Biochemist: The target is an SMI1/KNR4 family protein from Paenibacillus: MNLVDKKKKAAELVALMKQNEPIWKPGSDQHHLKRRKRKGHLPDDFTLDNYNSLIRNLCTSDEHEAYVYHLQGFDQDYYVFGDGGYWIAIIGENGVMETAFPPDSYSDYLAPEDGYQLLGTIKEVLRYV

The starting design is an 80-residue minibinder: MKEKIKKLEELLKKGKSFSKDLSSVMEVVKEVLKEIKDKELKEEFKKEVVDILWKYRADKDIKKFIKAIIALVEKVEKKQ

Modelled complex:
Amino acid sequence: MNLVDKKKKAAELVALMKQNEPIWKPGSDQHHLKRRKRKGHLPDDFTLDNYNSLIRNLCTSDEHEAYVYHLQGFDQDYYVFGDGGYWIAIIGENGVMETAFPPDSYSDYLAPEDGYQLLGTIKEVLRYV
Amino acid sequence: MKEKIKKLEELLKKGKSFSKDLSSVMEVVKEVLKEIKDKELKEEFKKEVVDILWKYRADKDIKKFIKAIIALVEKVEKKQ
């Protein structure tokens, strides 16, 4: 899949998140919210609705960044939306959430050497719809 | 399958980071996939690998990732 197709897929995921609540595998939302609280990334009273709202904001703000990651061996792509320095959300190409969290270092986590390819801002990728 | 577990155990001992080691681990995972004959078990294995990956990649803990993959491969070996 070429770069233009990856930008189009990212734009499709942005549109999906603008129109719908995040889609999770059964129980995965509760699991990841619990981890965020255990790690001190979110307050103990943070709700699933709060977490999903945070995720939707990450994936739909024009100034935020979009990346793609190709999982070698499984021939599957994952899209990462980040606020530019703090939080990221990771969504499979099928539109299903994997996780959302604040890496210790945003730029180190999303390093090209780790397989993350910057697609541009959400504003820029939306031009490909 | 036992050869693949030994390869993963070697990668566990030498594991430093996802950036240096994930590709090698995923090569072994790909080989394990080819050895799984039952379609349902193969799809279950794929899903579990992805869940394990994003869990421990968030923590940047390559060693816990490899340990979890070893356990998963051992589970699959028992079912085959």

Where do they meet?

Structural biologist: The binder's second and third helices cover target strands bearing Y69, L71, Y78, I90 and F101, and a loop bearing G73 and F74. Nearby target helices present R35, R36, K39, Y109 and D114. Every structure and every effect on binding here is a computational prediction, not a measurement.

Biochemist: Call the best design so far the template. What do K46E and D51N do to it?

Structural biologist: In the binder's third helix, K46 rests on target F74, and D51 pairs with target K25 near the like-charged E98. Predicted binding is essentially unchanged, so the template stays. E46 still touches F74, and N51 hydrogen-bonds to K25, perhaps trading attraction for less repulsion.

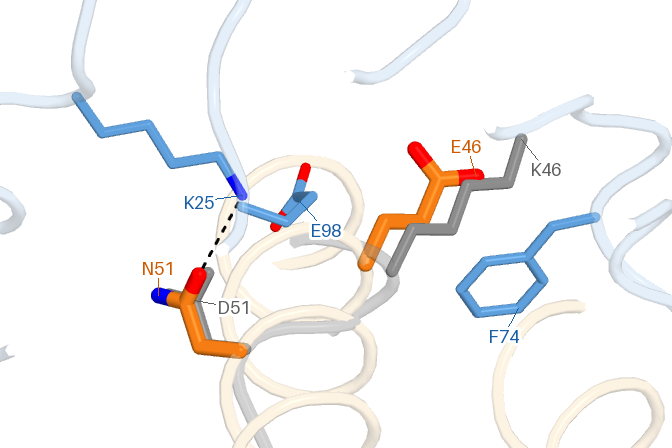
K46E and D51N near target K25, F74 and E98, with old side chains gray, new ones orange and target residues blue. Dashes in these pictures mark polar contacts in a single prediction; the description keeps to bonds found in a majority of the models.

Biochemist: What about V50H?

Structural biologist: V50, in the third helix, sits against target F74 and Y78. Computed binding falls sharply. The mutant cannot be placed reliably, but a larger, polar ring probably suits this hydrophobic spot poorly.

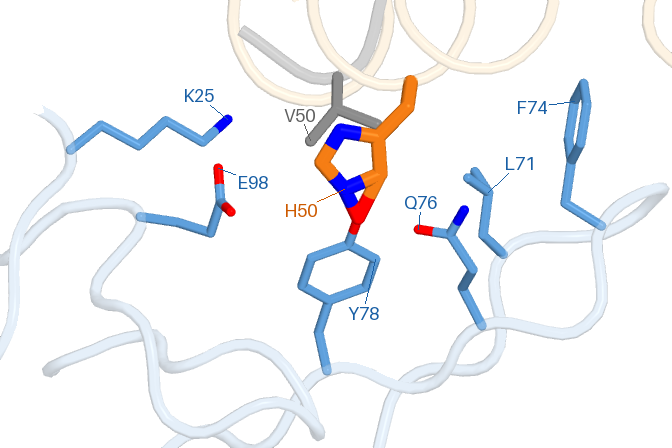
V50H beside target F74 and Y78.

Biochemist: And A58E?

Structural biologist: A58, late in that helix, touches target F101. The replacement is predicted to boost binding greatly, and this mutant becomes the template. E58 keeps that contact and forms salt bridges with target R35, R36 and K39, so complementary charge is the likely reason.

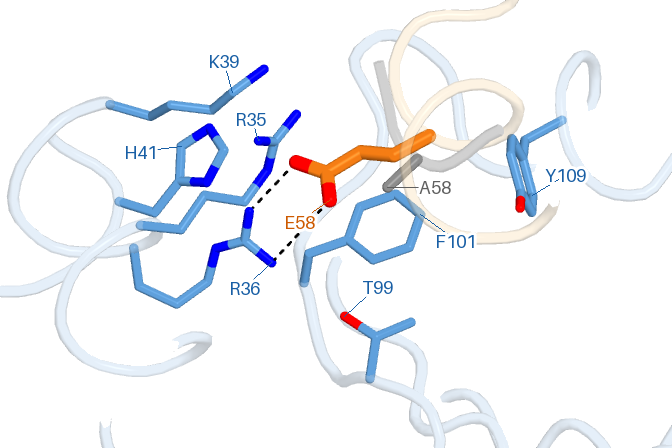
A58E among target R35, R36, K39 and F101.

Biochemist: How do W54V and R57L fare together?

Structural biologist: W54 lies across target Y69, Y78, I90 and E98. R57 touches target Y69, Y109 and Y116, hydrogen-bonding to Y116 and the D114 backbone. The mutant comes out far behind in the prediction. V54 reaches only Y78 and E98, and L57 makes just a backbone hydrogen bond to Y109. Lost packing probably matters, though neither replacement is isolated.

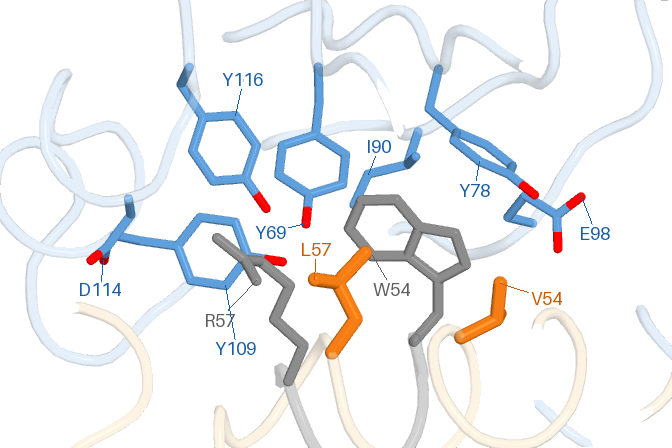
W54V and R57L with target Y69, Y78, I90 and Y109.

Biochemist: What does K55Q do?

Structural biologist: K55 only grazes target R35 in the template. The replacement is predicted to be harmless, without a gain, and is not kept. Q55 is equally peripheral.

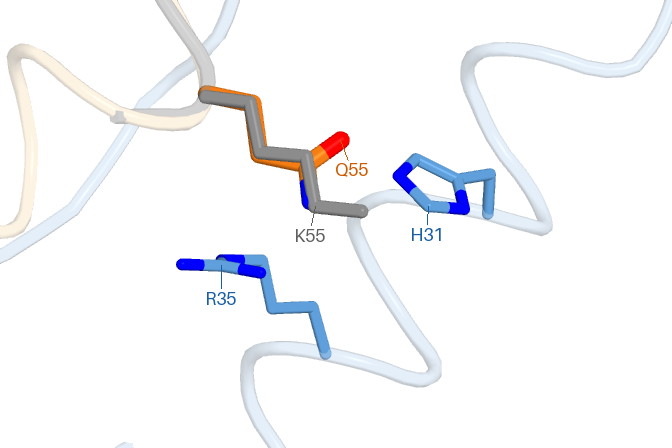
K55Q near target H31 and R35.

Biochemist: And K30G, in the second helix?

Structural biologist: K30 leans on target G73. The modelled interaction gets weaker. G30 hardly reaches G73, and binder E58 loses its bridge to target K39. Glycine may both remove packing and loosen the helix.

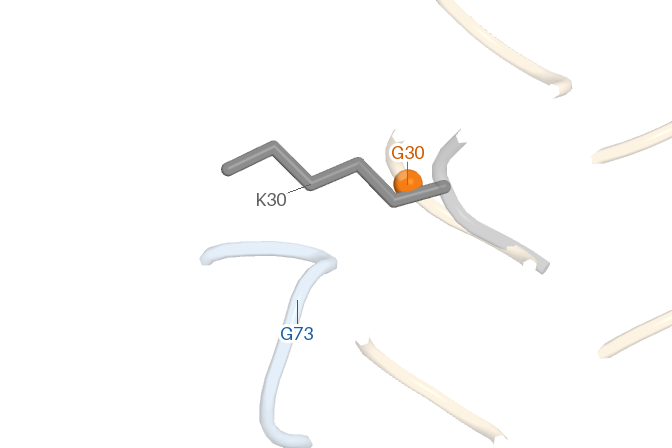
K30G beside target G73.

Biochemist: What happens with L22F and L53V?

Structural biologist: L22, in the second helix, brushes target Y69, while L53, in the third, contacts target L71. Computed binding holds level, and the template stays. Both new residues touch L71, so the larger may compensate for the smaller.

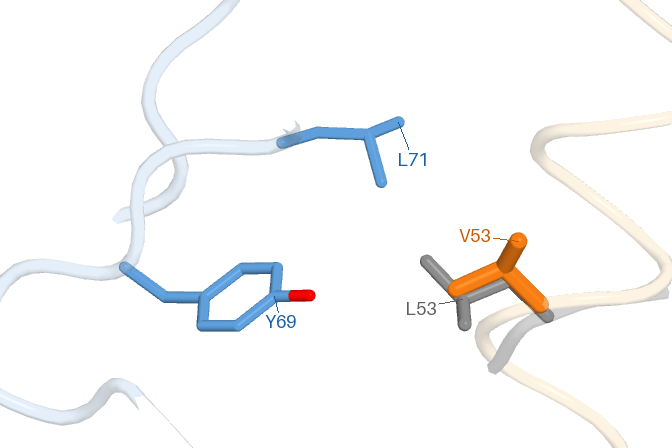
L53V near target Y69 and L71.

Biochemist: How about E58I?

Structural biologist: E58 bridges to target R35, R36 and K39 and touches F101. Isoleucine is predicted to diminish binding greatly. It contacts target T99 and F101, but that packing apparently cannot replace the salt bridges.

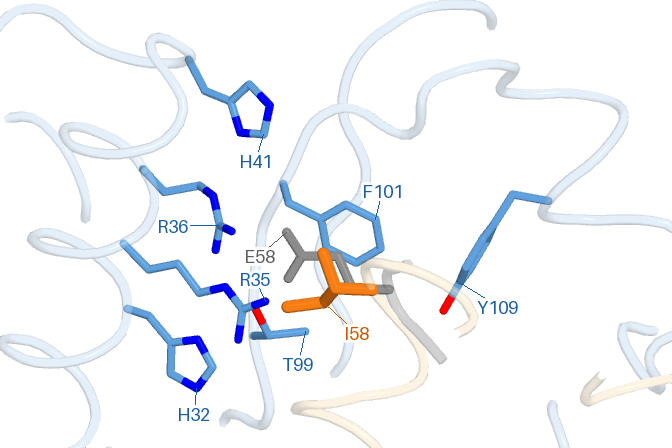
E58I with target R35, R36, T99 and F101.

Biochemist: And R57M with D59G?

Structural biologist: R57 engages target Y69, Y109, Y116 and the D114 backbone; D59, ending the third helix, pairs with target R35 and K39. This mutant comes out ahead in the prediction and becomes the template, retaining E58. M57 rests on Y69 and makes a backbone hydrogen bond to Y109. G59 has no lasting contact and E58 loses K39, but binder K60 gains a salt bridge to D114 and a hydrogen bond to the Y109 backbone. Perhaps its loop settles better, though neither replacement can be credited alone.

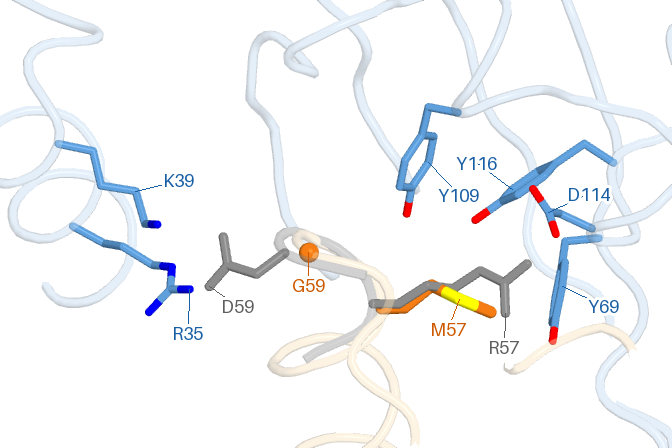
R57M and D59G with target R35, K39, Y69, Y109 and D114.

Biochemist: What about M26E and V50I?

Structural biologist: M26, in the second helix, touches target L71 and F74; V50 touches F74 and Y78. The prediction hardly moves, and neither is kept. E26 exchanges F74 for packing and a hydrogen bond at the target's G73 backbone, while I50 preserves valine's contacts.

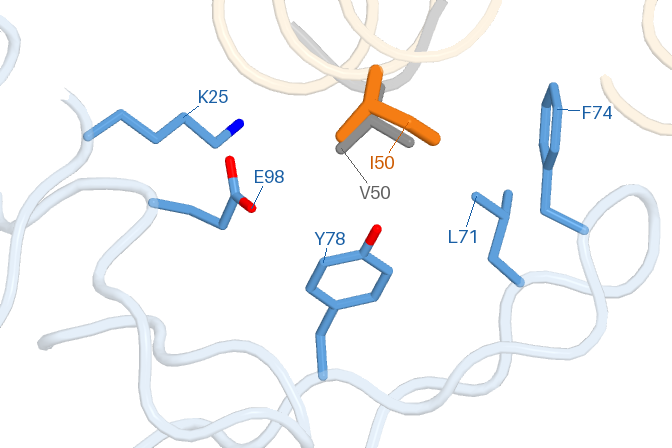
V50I beside target L71, F74 and Y78.

Biochemist: And S23V with K30G?

Structural biologist: S23, also in the second helix, skims target Q72, and K30 rests on G73. Computed binding goes down. Neither new residue holds a contact, and the earlier K30G mutant suggests glycine could account for the decline.

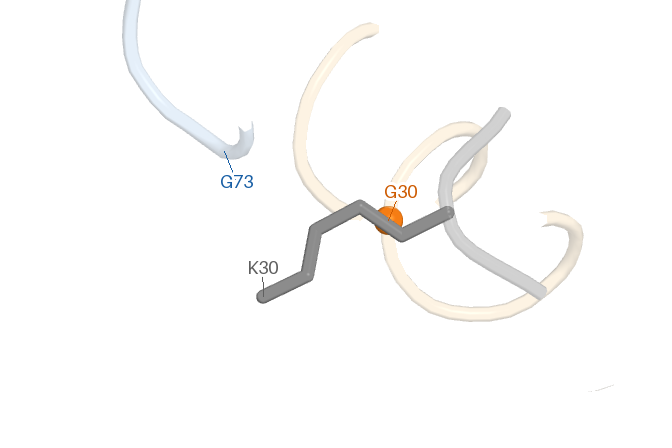
K30G next to target G73.

Biochemist: How does K47D do with V50I?

Structural biologist: K47, in the third helix, has no stable target partner; V50 meets target F74 and Y78. The mutant is predicted to match the template, which stays. D47 just brushes target K25, and I50 again keeps both aromatic contacts.

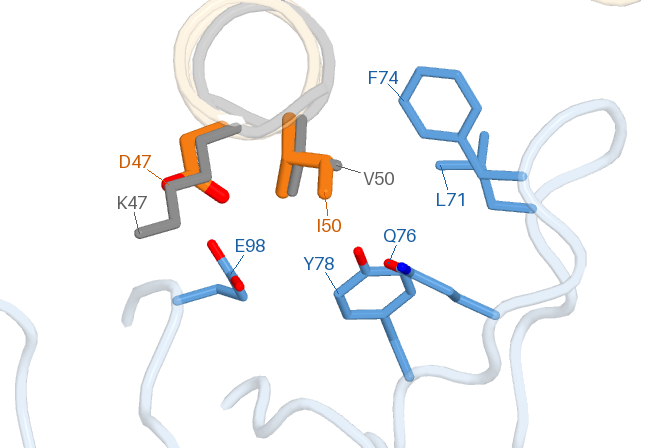
V50I and K47D with target F74 and Y78.

Biochemist: And K47D alone?

Structural biologist: Replacing that unengaged lysine leaves computed binding about the same, so it is not adopted. D47 probably meets target K25 too marginally to matter. By comparison, V50I looks neutral too.

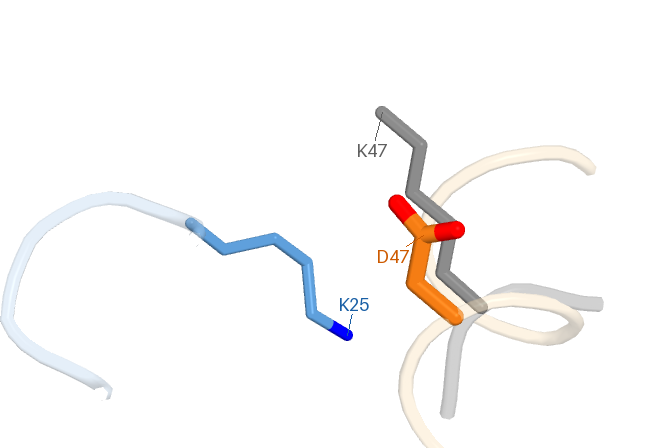
K47D near target K25.

Biochemist: What do W54F and K60H do?

Structural biologist: W54 covers target Y69, Y78, I90 and E98. K60 lies against target Y109 and D114, pairs with D114 and hydrogen-bonds to the D108 and Y109 backbones. The pair is predicted to be very harmful. F54 keeps the same partners, whereas H60 retains only packing against Y109. That points to the lost lysine bonds, although the smaller ring at 54 may contribute.

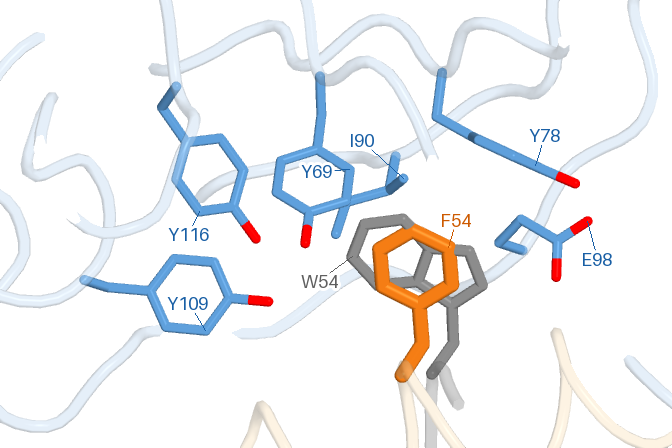
W54F among target Y69, Y78, I90 and E98.

Biochemist: What about S19N and M57K?

Structural biologist: S19, in the second helix, grazes target E113 and D114; M57 contacts target Y69 and Y109. The modelled interaction is about as strong, and the template stays. N19 touches D114, and K57 meets Y69 and Y116. Binder K60 loses its hydrogen bond to Y109 and packing against D114, possibly cancelling any gain.

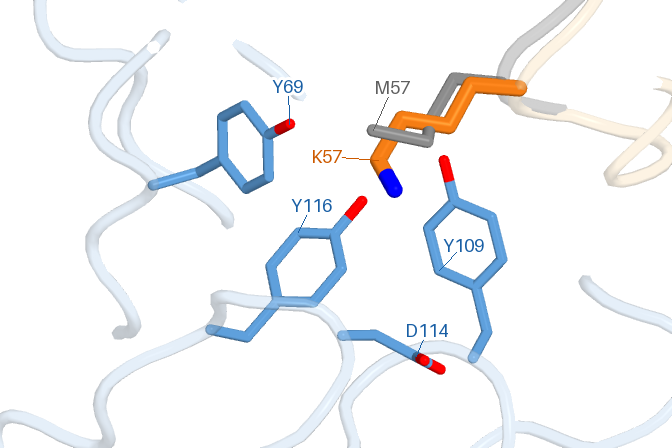
M57K with target Y69, Y109 and Y116.

Biochemist: And E58Y?

Structural biologist: In this template, E58 pairs with target R35 and R36 and touches F101. Computed binding drops steeply. Y58 lies against target K39, H41 and F101, but probably suffers from lacking a charge for the arginines.

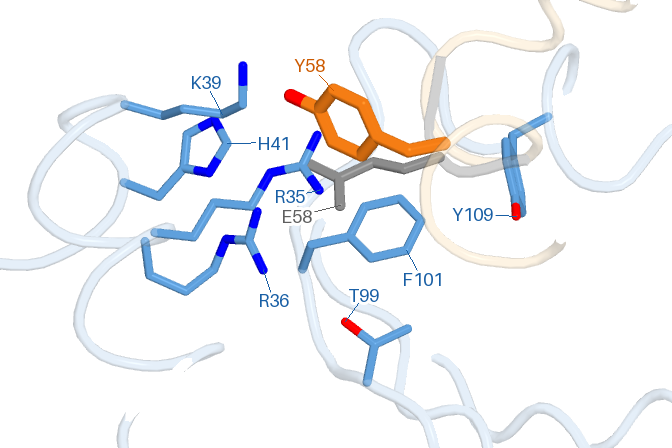
E58Y among target R35, R36, K39, H41 and F101.

Biochemist: How about V50L with M57Y?

Structural biologist: V50 sits on target F74 and Y78, and M57 on Y69. The mutant lands far behind in the prediction. No dependable bound arrangement emerges, so contacts cannot explain the loss or assign it to either replacement.

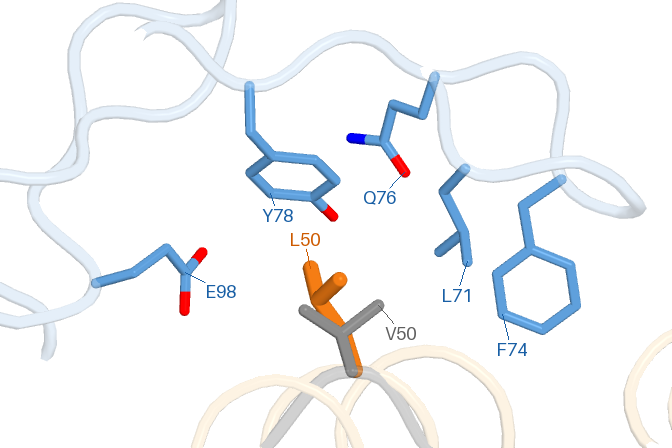
V50L laid onto the template's pose, near target F74 and Y78.

Biochemist: What does E58W do?

Structural biologist: It replaces the binder's partner for target R35, R36 and F101. The modelled interaction gets much weaker. The binder shifts, with W58 against target Y69, Y78, I90, E98 and T99, largely the patch W54 covers in the template. Losing the salt bridges and several second-helix contacts probably outweighs that packing.

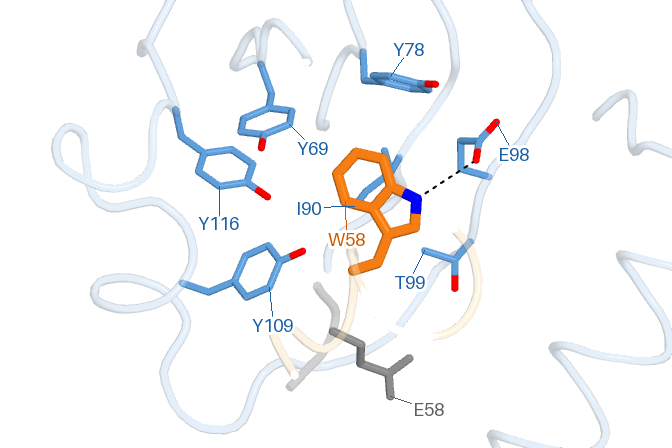
E58W with target Y69, Y78, I90, E98 and T99.

Biochemist: And E58L?

Structural biologist: Again, glutamate contacts target R35, R36 and F101. Leucine is predicted to diminish binding severely. It keeps only F101, suggesting that similar bulk is no substitute for charge.

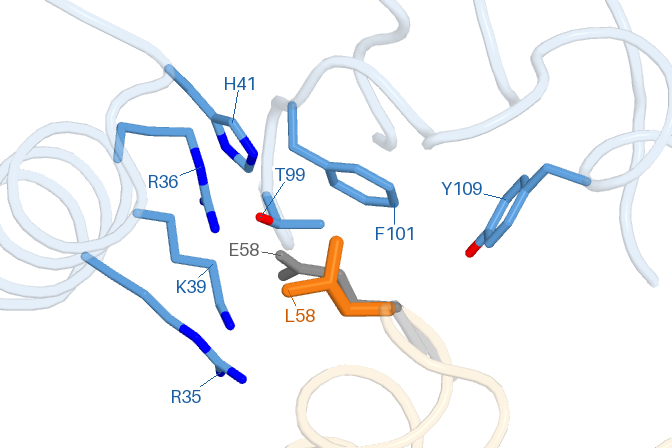
E58L near target R35, R36 and F101.

Biochemist: Which design is best overall?

Structural biologist: The one carrying A58E, R57M and D59G, predicted to bind far better than the start, with a confidently modelled interface: MKEKIKKLEELLKKGKSFSKDLSSVMEVVKEVLKEIKDKELKEEFKKEVVDILWKYMEGKDIKKFIKAIIALVEKVEKKQ

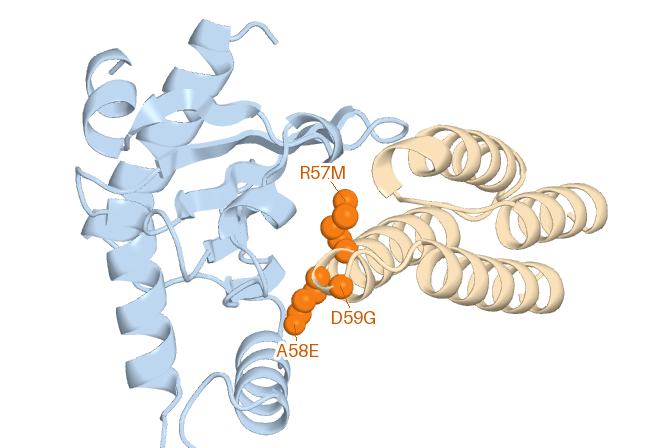
The final complex, target pale blue and binder pale orange, with A58E, R57M and D59G marked by orange spheres.

Biochemist: What does this target want from a binder?

Structural biologist: The predictions favor glutamate at binder position 58, facing target R35 and R36; alanine, isoleucine, leucine, tyrosine and tryptophan all fall well short. They also favor valine or isoleucine at 50, against target F74 and Y78. Tryptophan at 54 over the strands and lysine at 60 beside target Y109 and D114 look important, though that evidence comes from paired replacements. So does the preference for methionine at 57 with glycine at 59, where lysine at 57 also seems tolerated.

Binder positions 47 and 55 appear more forgiving. The predictions argue against glycine at 30, histidine at 50, leucine at 50 combined with tyrosine at 57, and, most consistently, giving up the negative charge at 58.